The starting design is a 64-residue minibinder, two helices joined by a loop, set against a DUF1499 domain-containing protein from Jeotgalibacillus. The structures and binding effects described here are all computed, and none has been measured.

Target sequence: MNLSDRLQNGKLLPLEDKPNNVSTQTDDTKKKLDPLPYRGSKEDSKKRLKSILESMDKVVIKNENDSMIYAIETSSFFKFKDDIDFLFSDEEQVIHFRSASRVGHSDLGVNKKRMETIRRLYMEEM

Starting design: SEEERQREKIRGLSEAIAYYQGLLARMKADPSADPAVRNENQIEILRAFSVLGVLIAELIRLMQ

The binder's first helix lays Y20, L23, L24 and M27 against an aromatic patch made of the target's F77, F78 and F80. Its second helix runs from E40, paired with the target's K58, past that patch to V54, which rests on G104 in another target loop. Each candidate is compared with the parent sequence, the best design so far.

The first candidate combines E44Y, A48Y and V51Y, and the modelled interaction gets much weaker. In the parent, E44 hydrogen-bonds to the target's S75 and the backbone of S76, F77 and F78, while A48 and V51 lie against target F78 and F80, respectively. Tyrosines probably crowd this surface and cannot reproduce the carboxylate's bonds, although no reliable pose emerges to show it.

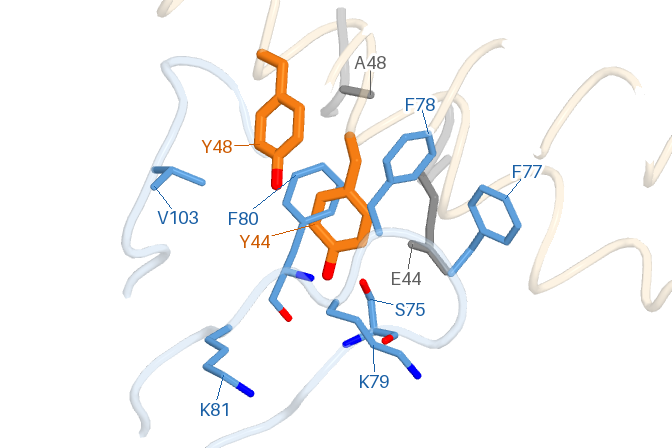
E44Y and A48Y overlaid on the parent's pose near target S75, F77, F78 and F80, with old side chains gray, new ones orange and target residues blue. These views use one predicted model apiece and draw its polar contacts as dashes; the text follows the consensus of the predictions, so the two can differ.

M27V, R47A and S50K together bring a large predicted loss. Alanine cannot make R47's salt bridge to the target's D82 or its hydrogen bond to S101. Lysine displaces a serine bonded to the backbone of target H105 and S106, and valine has less reach toward F77 and F78. The placement is uncertain, and any of these could contribute.

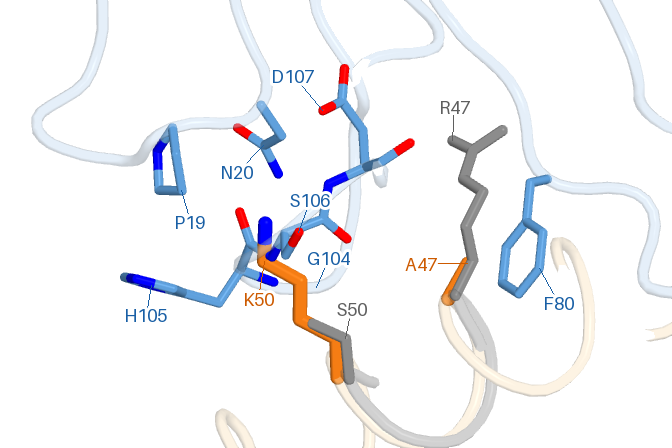
R47A and S50K overlaid on the parent's pose, with target F80 and G104 through D107.

With E40D, L46M and R47D, the predicted effect is strongly negative. The binder has no dependable position, but charge offers an explanation: an acid now replaces the arginine facing the target's acidic D82 and D107. The shorter D40 may also struggle to reach target K58.

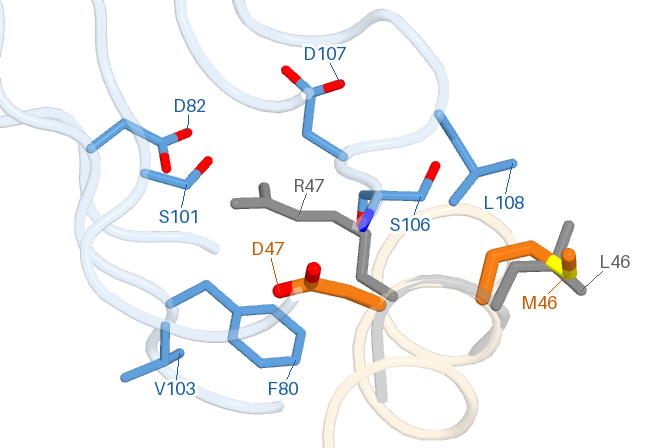
R47D and L46M superimposed on the parent's pose beside target D82, S101, D107 and L108.

E40Y, R47L and A48V also weaken the modelled interaction greatly, leaving the docking unresolved. Leucine might preserve some of the arginine's packing on target F80, but neither it nor tyrosine carries the charge needed for the parent's salt bridges to D82 and K58.

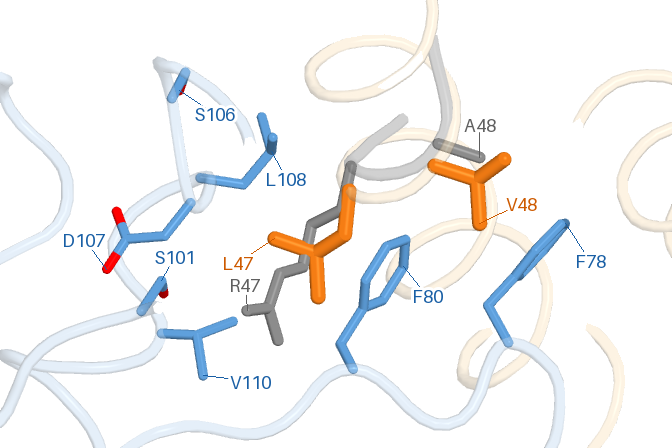
R47L and A48V placed on the parent's pose, with target F78, F80 and S101.

The next candidate, L24F, E40D and I43E, gives a predicted loss. It enlarges a leucine resting on target F78, shortens the partner of K58, and puts a charge where I43 only grazes the target's L108 and V110. Charge beside hydrophobic groups could be costly, but the model settles on no arrangement that separates these effects.

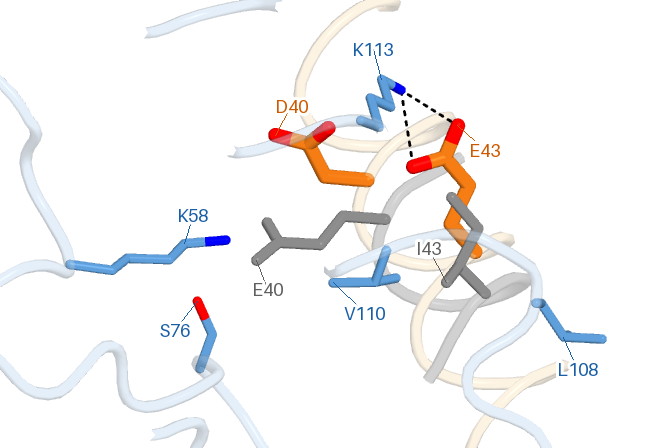
E40D and I43E, shown with target K58, L108 and V110.

Pairing E44K with L46S makes the modelled interaction much weaker. The glutamate probably accepts hydrogen bonds from backbone NH groups of the target's S76 to F78, which lysine's ammonium group cannot do. Serine offers little to replace L46's packing on target L108. The new contacts cannot be assigned with confidence.

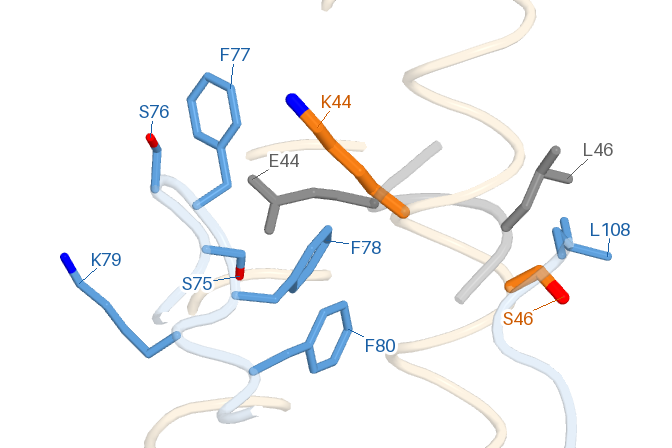
E44K and L46S, with target S75 through F80 and L108.

A large predicted loss follows from E44K with R47L. Here L46 is intact, but the side chains that bond to the target's S75 loop region and to D82 and S101 are both gone. Losing these directional bonds may be why the binder finds no well-defined seat.

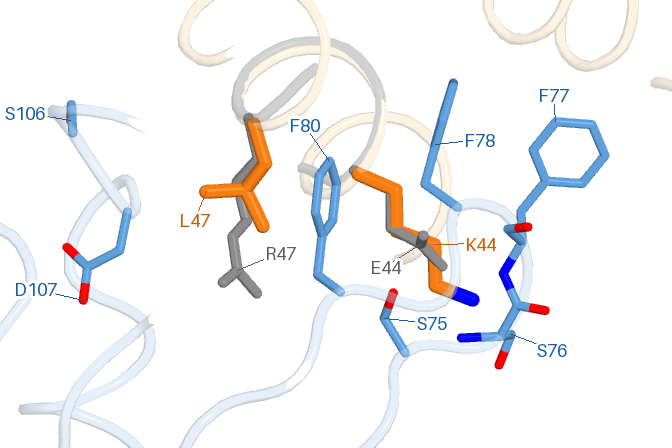
E44K and R47L laid over the parent's pose near target S75 through F78 and F80.

For I43L, E44A and A48G, the predicted effect is again strongly negative, with an uncertain pose. Alanine removes E44's hydrogen bonds without adding bulk or positive charge, suggesting that the carboxylate itself matters. However, glycine also gives up the methyl group against target F78 and may loosen the helix.

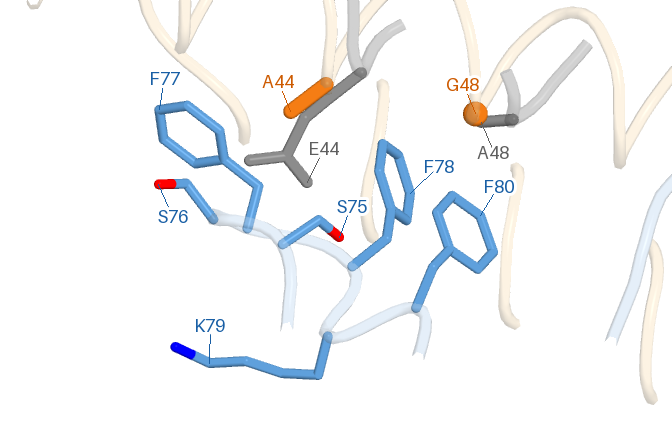
E44A and A48G beside target S75 through F80.

The modelled interaction gets weaker with L23Y, E40L and L46I. Leucine at 40 cannot pair with the target's K58, while the other replacements reshape side chains touching target F77, F78 and L108. Keeping E44 and R47 is not enough here to yield a trustworthy pose.

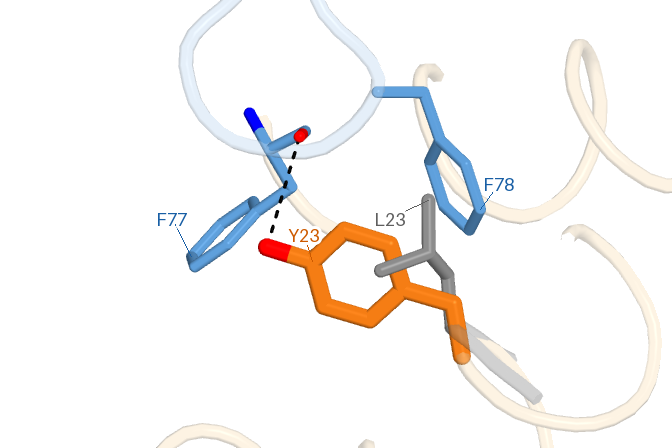
L23Y next to target F77 and F78.

L24I, E44A and V51A produce a predicted loss. Besides removing E44's bonds, this candidate alters a contact with target F78 and trims the valine lying on F80, V103 and G104. Its placement is unreliable, so the relative costs of polar and hydrophobic changes remain unknown.

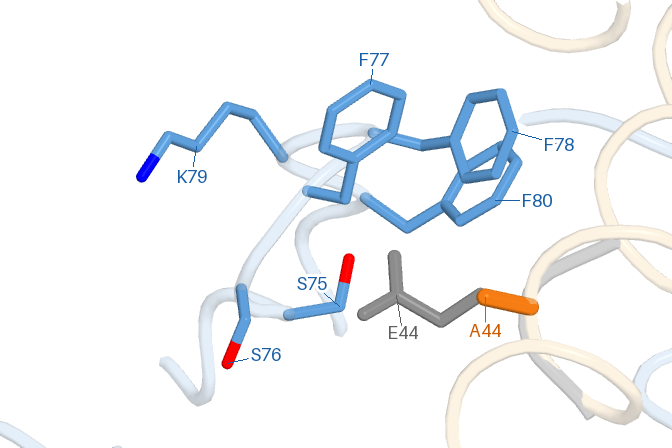
E44A with target S75 through F80.

Combining L24F, L46Y and A48P has a strongly negative predicted effect. Proline lacks the backbone NH that a helix needs, and could distort the binder just where A48 meets target F78. The new rings may also fit poorly against F78 and L108, though no convincing complex is available to check.

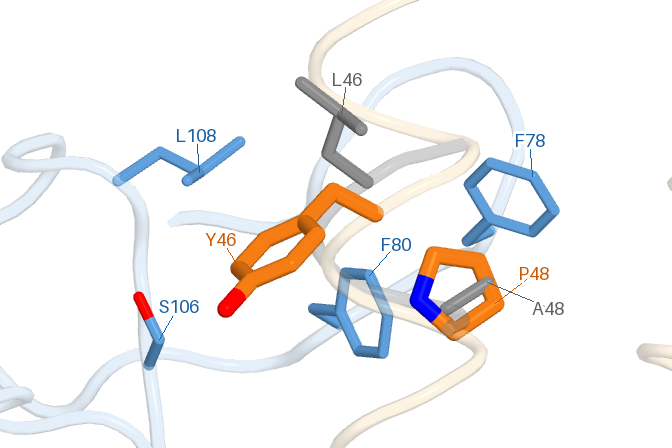
A48P and L46Y near target F78, F80, S106 and L108.

With S32A and S50D, the modelled interaction gets stronger. Binder position 32, in the connecting loop, makes no lasting target contact before or after. D50 keeps the serine's hydrogen bonds to the backbone of target H105 and S106 and now packs against both, while R47 loses its packing on target D107. A short carboxylate plausibly suits the loop's backbone NH groups, though S32A could help indirectly. Both replacements enter the parent sequence.

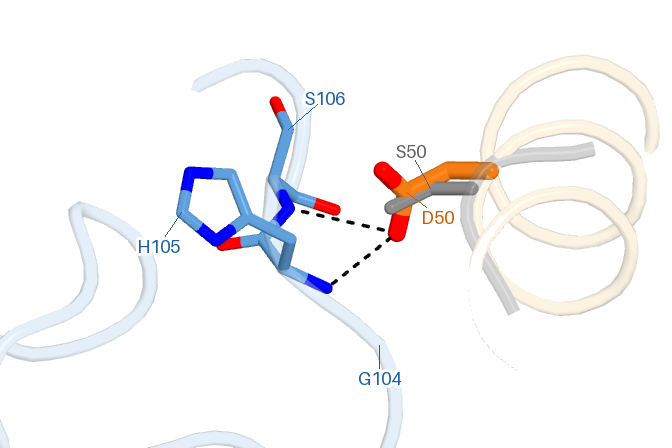
S50D beside target G104, H105 and S106.

On this new parent, Y20D, L24W and D50L cause a large predicted loss and leave the binder's position in doubt. Aspartate puts a charge where a ring lay on target F78 and F80, and tryptophan adds bulk by F78. Leucine's side chain cannot hydrogen-bond to the target's H105 and S106 as D50 does.

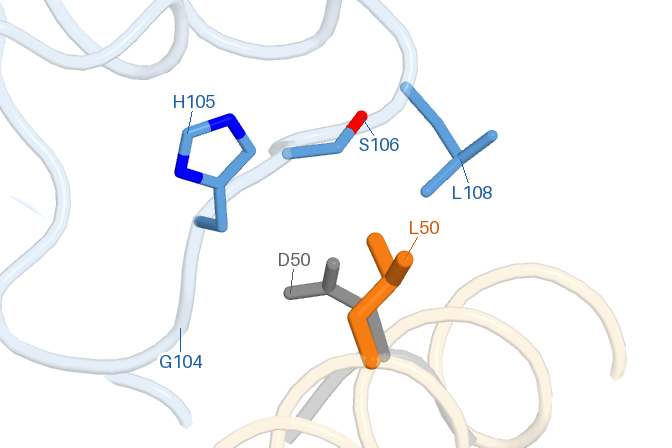
D50L overlaid on the parent's pose, with target G104, H105, S106 and L108.

The predicted effect of L24W with D50T is negative. Despite its size, W24 only brushes target F78, where leucine packed. T50 retains the backbone hydrogen bonds and packing on target S106, but no longer packs on H105. The binder's E44 and A48 gain contact with target F80, and R47 with D107, apparently without making up the difference.

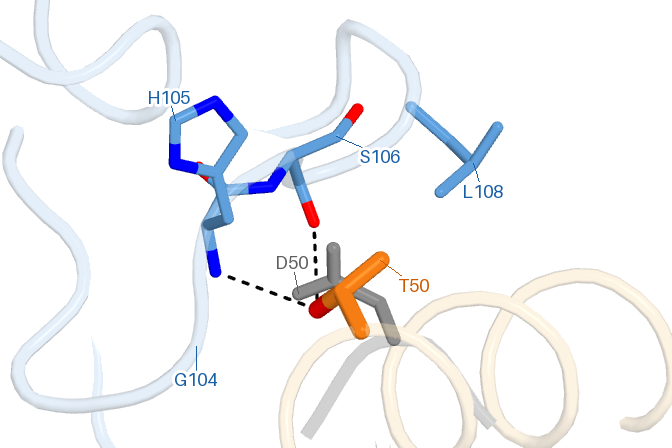
D50T with target G104, H105, S106 and L108.

G12A, N41L and A57E make the modelled interaction much stronger. N41 had no consistent target contact, whereas L41 packs on target F77, a natural partner for leucine. Positions 12 and 57 still have no steady contact, although alanine may stabilize the first helix better than glycine.

The packing of that helix also shifts: the binder's L13, A16 and I17 now meet target F78, L23 and L24 leave it, and Y20 leaves F80. Better enclosure of the target's rings may explain the predicted gain, but no replacement is tested alone. All three join the parent sequence.

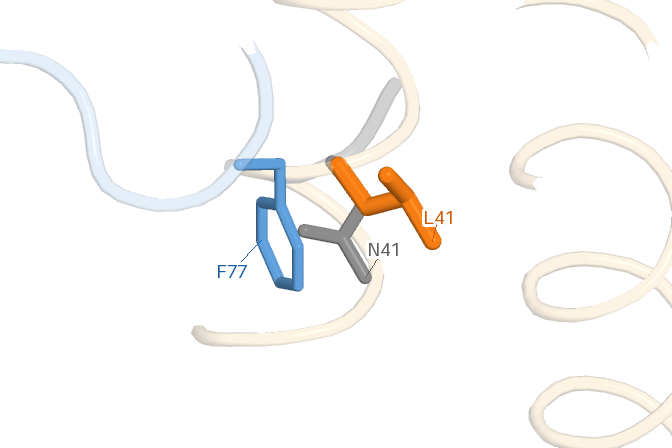
N41L beside target F77.

Y20V, V37F and I45W give a large predicted loss. V20 still touches target F77 and F78 but lacks the tyrosine's hydrogen bond to the F77 backbone. The larger residues make less contact: F37 loses the valine's hold on F77, and W45 merely skims F78, where isoleucine packed. Elsewhere, binder Y19 picks up F77 and E44 packs on S76, while E40 loses its packing on F77 and R47 on L108. The new rings seem ill suited to these spaces.

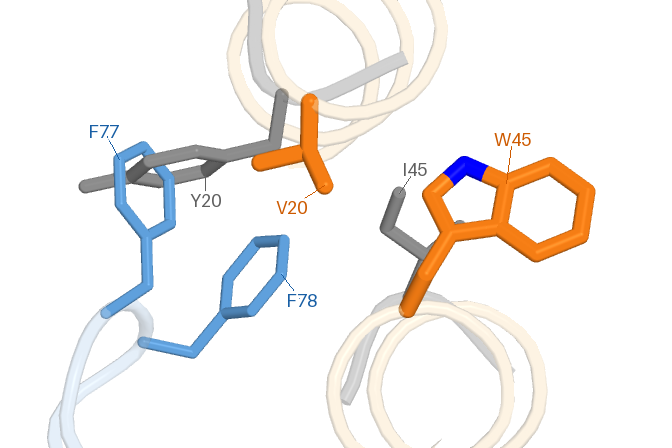
Y20V and I45W with target F77 and F78.

The best design overall therefore carries G12A, S32A, N41L, S50D and A57E. It shows a large predicted gain over the start, and its interface is modelled with confidence.

Final design: SEEERQREKIRALSEAIAYYQGLLARMKADPAADPAVRNELQIEILRAFDVLGVLIEELIRLMQ

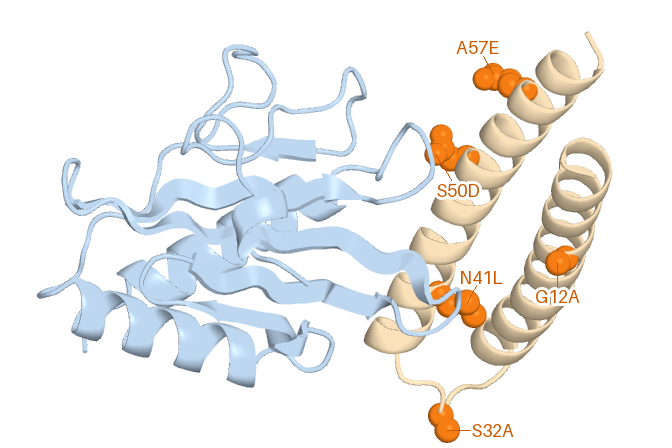
The whole final complex, with the target pale blue, the binder pale orange and side chains that differ from the start as orange spheres.

The predictions favor a binder that surrounds the target's F77, F78 and F80 with small and medium hydrophobic side chains. L23, V37 and L41 serve F77; L13, A16, I17 and I45 serve F78; and A48 and V51 meet F80. Y20 adds both a ring and a backbone hydrogen bond, while L46 and V54 cover target L108 and G104.

Around this core, the predictions favor precisely placed charges: glutamate at binder position 44 for the target's S75 to F78, arginine at 47 for D82 and S101, glutamate at 40 for K58, and aspartate at 50 for the H105 and S106 backbone. Because replacements come in groups, these preferences are inferences. The changes to avoid, on this modelling, are removing or reversing those charges, putting proline or glycine at 48, and forcing larger aromatic residues against the target's phenylalanines.